# Mutating a nanobody against LSm3

A phenylalanine lay on one strand of this site, close to a methionine and a valine, offering a hydrophobic patch amid polar residues. The target was U6 snRNA-associated Sm-like protein LSm3 from Brachycera flies. All structures and binding outcomes here were computed, with no affinity measurements behind them.

Target sequence: MATEEEQLSQVILPVKEPLDLIRLSLDEKVYVKMRNERELRGRLHAFDQHLNMVLGDAEETVTTVEIDEETYEEVYKTTKRTIPMLFVRGDGVILVSPPMRVG

Starting nanobody: QVQLQESGGGLVQAGGSLRLSCAASGNIDSDVLMGWYRQAPGKEREFVAAIPDEGNTFYADSVKGRFTISRDNAKNTVYLQMNSLKPEDTAVYYCASGDWSYWGQGTQVTVSS

Structure prediction before any mutation:
Amino acid sequence: MATEEEQLSQVILPVKEPLDLIRLSLDEKVYVKMRNERELRGRLHAFDQHLNMVLGDAEETVTTVEIDEETYEEVYKTTKRTIPMLFVRGDGVILVSPPMRVG
Amino acid sequence: QVQLQESGGGLVQAGGSLRLSCAASGNIDSDVLMGWYRQAPGKEREFVAAIPDEGNTFYADSVKGRFTISRDNAKNTVYLQMNSLKPEDTAVYYCASGDWSYWGQGTQVTVSS
Repeated sequence: MATEEEQLSQVILPVKEPLDLIRLSLDEKVYVKMRNERELRGRLHAFDQHLNMVLGDAEETVTTVEIDEETYEEVYKTTKRTIPMLFVRGDGVILVSPPMRVG
Repeated sequence: QVQLQESGGGLVQAGGSLRLSCAASGNIDSDVLMGWYRQAPGKEREFVAAIPDEGNTFYADSVKGRFTISRDNAKNTVYLQMNSLKPEDTAVYYCASGDWSYWGQGTQVTVSS
């Protein structure tokens, strides 16, 4: 299709759609690294060609930095929450790692 | 806070159709994902369909081609058109939004042979 014509000189002999690897993780737990120190672990219910995803029973971990008022040093805090169904915008995705290790 | 109210469930024969509605009210930034889960007795909750405010709709493989999710942003309402219903679609259907600390009370769908 379009990739064949656009990449004739660079048509990768092992060419495959990038999304085929993600499709193997449907209904499996995945790890998704997002921007802004946000990480997600959840069951991949669905995705599209832009890496928009629907995660089920997603565990979100956000790392923030606070300043200790007495020492003026940075203190890293993590916050976790569980979200029954989470829509992930693909433009915020850094990487998707399937299958992920479950802690 | 967002409040969700499901309606439209009922008893239907296999092969029939139902349309579920989920009205959202409250302070919604209206950019949230809305969608449906279902749960049959003794089974785990199952993702059914989801619709963001923009972009593609999403479906579980078990309902793809039979169910259609849509939304009316003016009414903050999401619909699930269920066609070609099968006995295995029998479940309580729960609506959910993107800030999903809980699902509503659900609406029962029962599909008889």

Numbering is sequential along each chain, and mutations always belong to the binder. Initially, binder Leu33 rested on target Phe87, binder Phe58 covered target Ala46, Phe47, Asp48, Val54 and Phe87, and binder Trp100 met target Pro84 and Met85. Each candidate was built from and compared with the best design so far, called the reference.

## Arginine in place of Leu33, leucine in place of Pro52, aspartate in place of Asn56, methionine in place of Phe58

These mutations were predicted to be harmless overall, and the reference stayed. In a shifted pose, binder Arg33 and Leu52 lay against target Phe87, while Met58 lost that contact. In CDR2, Asp56 traded a hydrogen bond with target Asp48 for an opposing pair of negative charges. A new salt bridge from binder Asp53 to target Arg89 may have compensated.

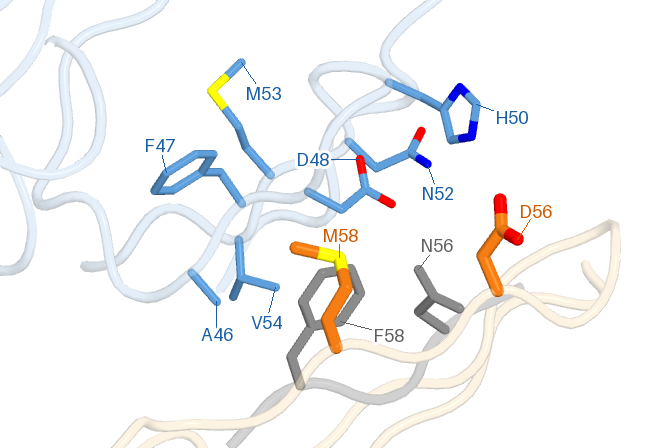
Binder Met58 and Asp56 near target Ala46, Phe47 and Asp48, with old side chains gray, new ones orange and target residues blue. Only one of the repeated predictions is pictured each time, with dashes for its possible hydrogen bonds; some don't hold up in repeat predictions, and the text doesn't count them.

## Threonine in place of Leu33, lysine in place of Ala50, tyrosine in place of Phe58, aspartate in place of Trp100

This candidate scored below the reference and could not be placed reliably. Two hydrophobic contact residues, at 33 and 100, became polar, and a long charged chain appeared where binder Ala50 had grazed target Val54. Any of these might have hurt.

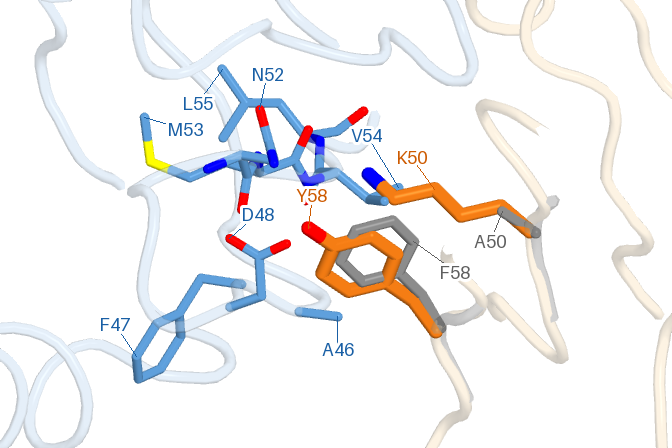
Binder Tyr58 and Lys50 overlaid on the earlier pose, near target Phe47 and Val54.

## Isoleucine in place of Leu33, glycine in place of Ser101

Predicted affinity increased greatly, making this the reference. In CDR1, Leu33 had packed only against target Phe87, whereas Ile33 also reached Val54 and Met85. Isoleucine branches nearer the backbone, which may have suited that patch. In CDR3, Gly101 brushed target Pro84, where serine had made no lasting contact. The credit could not be divided.

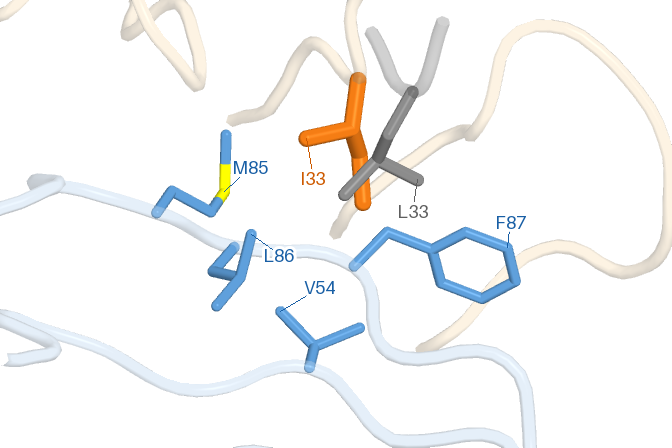
Binder Ile33 beside target Val54, Met85 and Phe87.

## Leucine in place of Ile33, aspartate in place of Phe58

The pair was computed to be strongly unfavorable, leaving no dependable pose. Besides undoing Ile33, it exchanged a broadly packed ring for a short acid near target Asp48, plausibly adding repulsion.

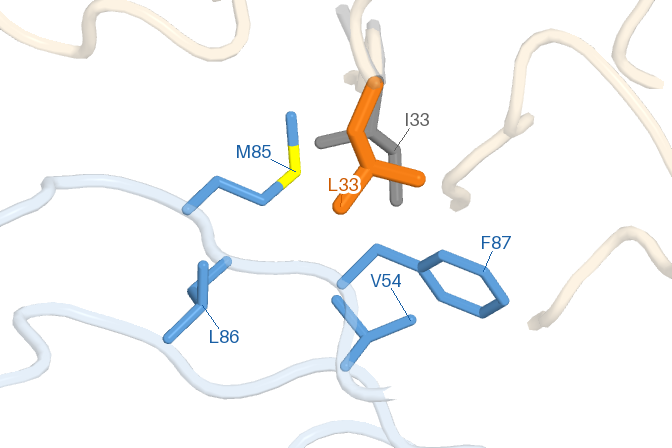
Binder Leu33 overlaid on the earlier pose, near target Val54, Met85 and Phe87.

## Valine in place of Met34, valine in place of Pro52, isoleucine in place of Phe58, isoleucine in place of Gly101

Predicted affinity decreased sharply, and placement became uncertain. Binder Pro52 and Phe58 had both leaned on target Phe87. Their replacements were still hydrophobic, so shape may have mattered.

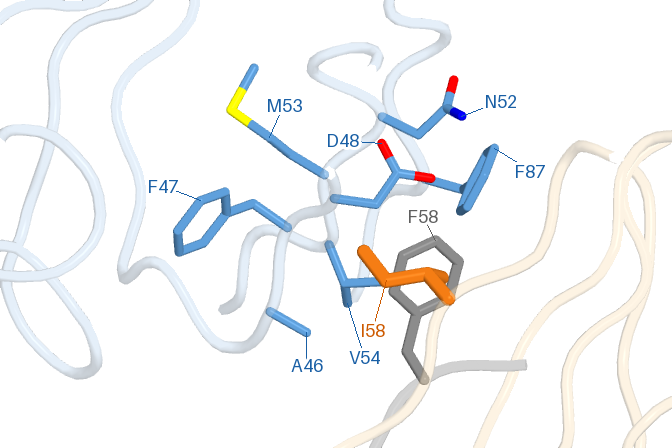
Binder Ile58 with target Phe47, Val54 and Phe87.

## Methionine in place of Gly35, tryptophan in place of Pro52, tyrosine in place of Ala96, isoleucine in place of Gly98

This set was predicted to be very harmful, with no convincing pose. Binder Gly35 in CDR1 and Ala96 and Gly98 in CDR3 had all skimmed target Met85, so larger side chains probably crowded it.

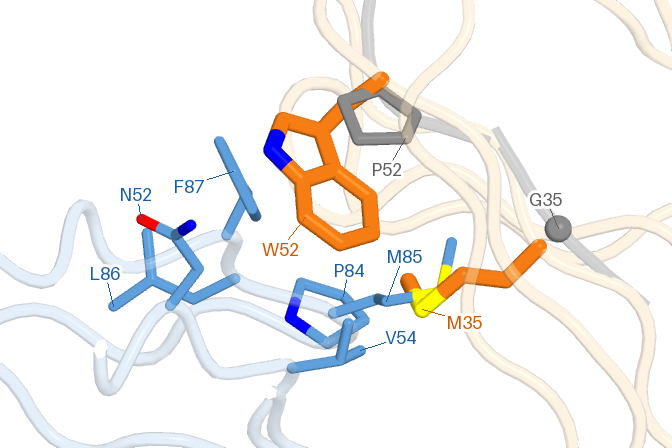
Binder Trp52 and Met35 overlaid on the earlier pose, near target Met85 and Phe87.

## Tyrosine in place of Met34, leucine in place of Ala96

The candidate scored far below the reference and lacked a reliable pose. Both original residues had only brushed target Met85. These positions usually face a nanobody's core, so added bulk may have disturbed the fold.

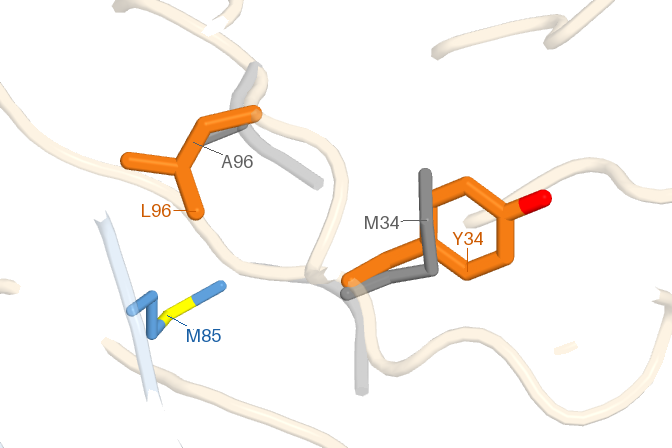
Binder Leu96 and Tyr34 overlaid on the earlier pose, near target Met85.

## Serine in place of Pro52, proline in place of Gly101

Predicted affinity was essentially unchanged, and neither mutation was kept. Binder Ser52 still met target Phe87, Pro101 settled against target Pro84, and binder Glu54 gained a salt bridge to target Arg89. Neither original residue appeared indispensable.

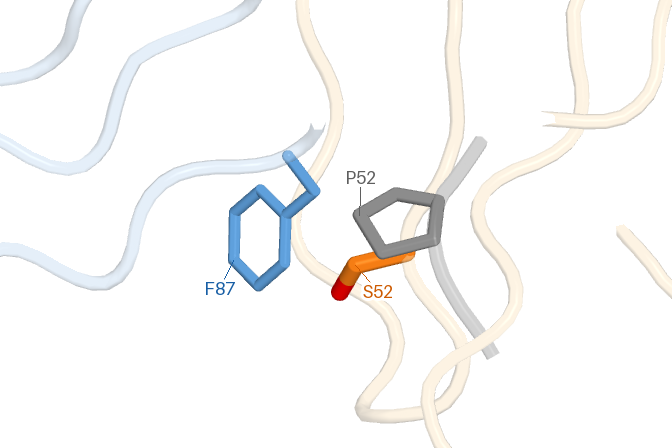
Binder Ser52 beside target Phe87.

## Serine in place of Ala50, phenylalanine in place of Tyr59, aspartate in place of Gly98, proline in place of Gly101

Together these were computed to be highly unfavorable, and no trustworthy pose emerged. Pro101 had just been tolerated, which pointed toward the others. Ser50 added polarity where alanine had packed on target Val54, and Asp98 brought charge toward target Ile83, Pro84 and Met85.

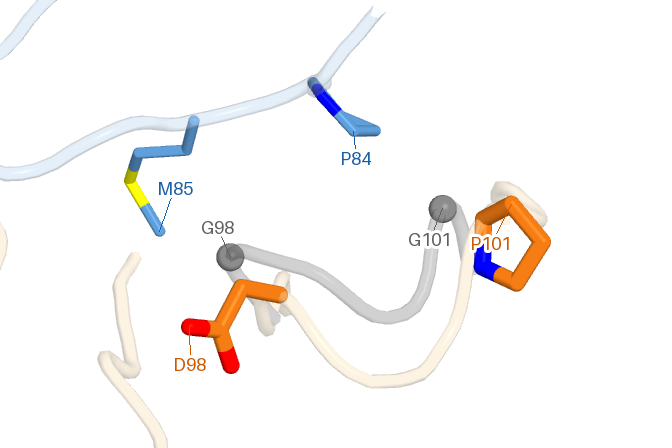
Binder Asp98 and Pro101 overlaid on the earlier pose, near target Pro84 and Met85.

## Histidine in place of Gly35, threonine in place of Pro52, tryptophan in place of Tyr59, alanine in place of Gly98

Predicted affinity fell steeply, with placement unresolved. Both glycines beside target Met85 gained side chains, again suggesting crowding. Binder Tyr59 had made only glancing contact with target Ala46, so its role was unclear.

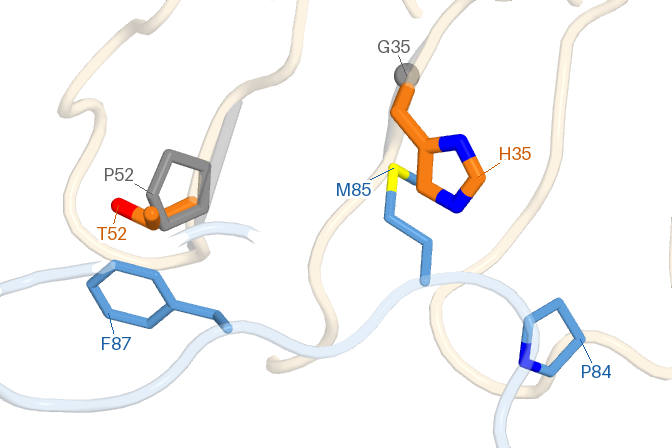
Binder Thr52 and His35 overlaid on the earlier pose, near target Met85 and Phe87.

## Lysine in place of Met34, valine in place of Gly98, leucine in place of Asp99, isoleucine in place of Gly101

This combination scored well below the reference, without a credible pose. The three CDR3 positions had lightly touched the target from Ile83 to Leu86. Hydrophobic bulk may not have fitted there, or Lys34 may have buried a charge.

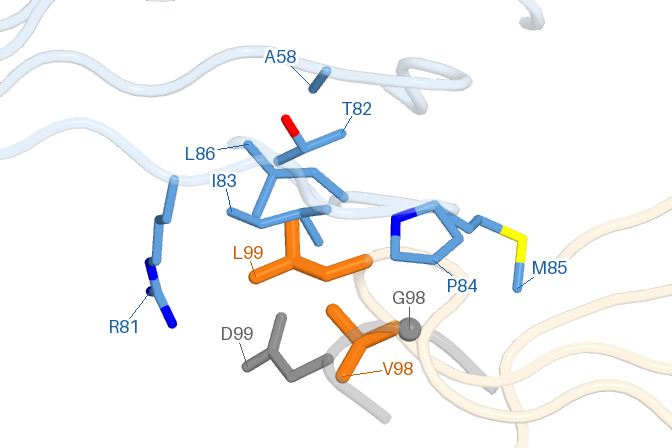
Binder Leu99 and Val98 overlaid on the earlier pose, near target Ile83, Met85 and Leu86.

## Methionine in place of Ile33, lysine in place of Gly35

These mutations were predicted to be severely harmful, and the binder could not be positioned with confidence. Flexible methionine may have fitted target Val54, Met85 and Phe87 less snugly, while lysine brought both size and charge toward Met85.

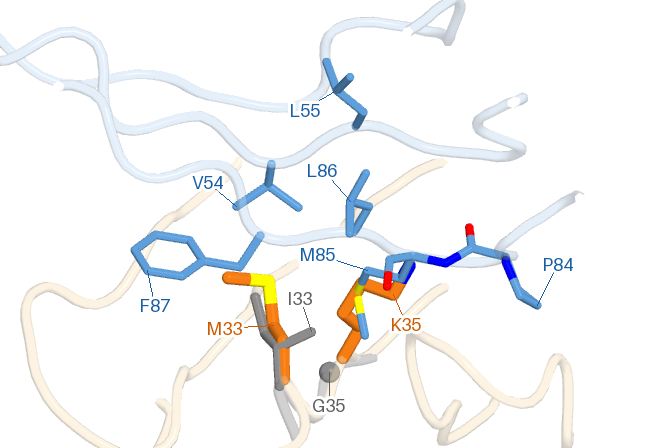
Binder Met33 and Lys35 overlaid on the earlier pose, near target Val54, Met85 and Phe87.

## Serine in place of Gly55, serine in place of Gly101

Predicted affinity decreased markedly, and the pose became uncertain. Contacts explained little: binder Gly55 had no lasting partner, and Gly101 only grazed target Pro84. A change in loop shape was one possibility.

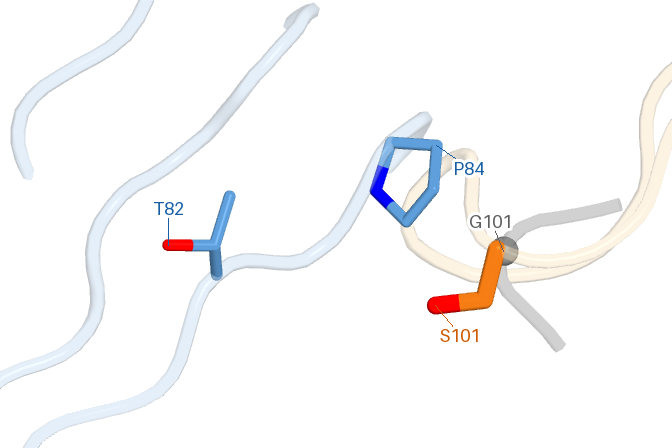
Binder Ser101 overlaid on the earlier pose, near target Thr82 and Pro84.

## Phenylalanine in place of Tyr59, isoleucine in place of Ala96, methionine in place of Gly98, valine in place of Gly101

The set was computed to be very unfavorable, with no secure placement. Three small CDR3 residues bordering target Pro84 and Met85 grew, perhaps preventing a close approach.

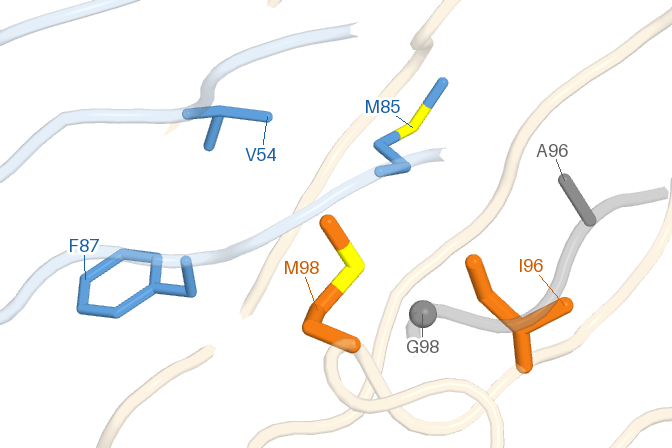
Binder Met98 and Ile96 with target Val54, Met85 and Phe87.

## Aspartate in place of Val32, lysine in place of Thr57, glutamine in place of Asp99, glutamate in place of Trp100

This candidate was predicted to be helpful and became the reference. Binder Asp99 had brushed target Met85 and Leu86, whereas the longer, neutral Gln99 packed against Ile83. The other three positions had no persistent contact before or after, Trp100 having already lost its original partners. Gln99 offered the visible explanation but was never tested alone.

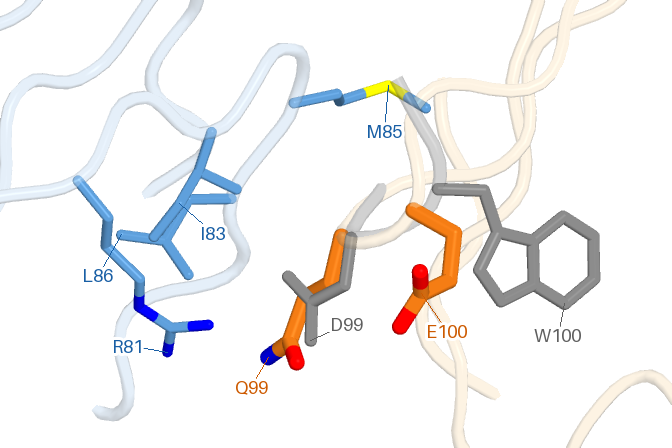
Binder Gln99 and Glu100 near target Arg81, Ile83 and Met85.

## Serine in place of Gly35, valine in place of Pro52

The pair scored far below the reference and adopted a different pose. Binder position 35 lost its light contact with target Met85, and position 52 moved from target Phe87 to Asp48, a poorer partner for a hydrophobic side chain.

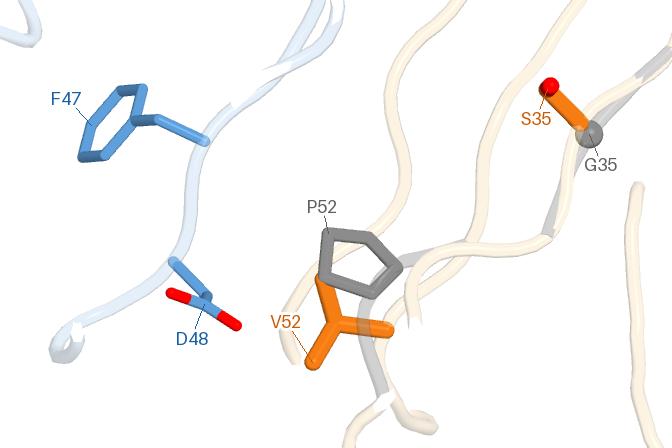
Binder Val52 and Ser35 near target Phe47 and Asp48, with the old binder overlaid on the new pose.

## The resulting design

The best design carried Asp32, Ile33, Lys57, Gln99, Glu100 and Gly101. Its predicted affinity was far above the start, with a moderately confident interface.

Final sequence: QVQLQESGGGLVQAGGSLRLSCAASGNIDSDDIMGWYRQAPGKEREFVAAIPDEGNKFYADSVKGRFTISRDNAKNTVYLQMNSLKPEDTAVYYCASGQEGYWGQGTQVTVSS

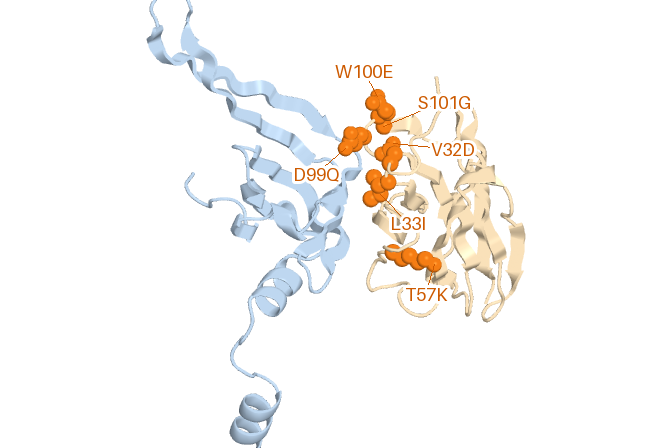
The final complex, target pale blue and binder pale orange, with side chains that differ from the start as orange spheres.

## What this target wanted

The predictions favored hydrophobic cover for target Val54, Met85 and Phe87, centered on binder Ile33 and Phe58, although methionine at 58 was tolerated in one combination. Binder Ala50 and Pro52 supported that cover, and Gln99 reached target Ile83.

The framework supplied the rim. Binder Tyr37 hydrogen-bonded to target His45 and packed on Met85, and binder Phe47 also rested on His45. Binder Arg45 and Asp61 formed salt bridges with target Asp57 and Arg23, respectively, though binder Lys64 placed a like charge near Arg23.

The predictions also favored keeping binder Gly35, Ala96 and Gly98 small and retaining Met34. Every candidate that altered one of them fared far worse, always alongside other mutations. Bulk or charge beside target Met85, and acids next to target Asp48, looked best avoided.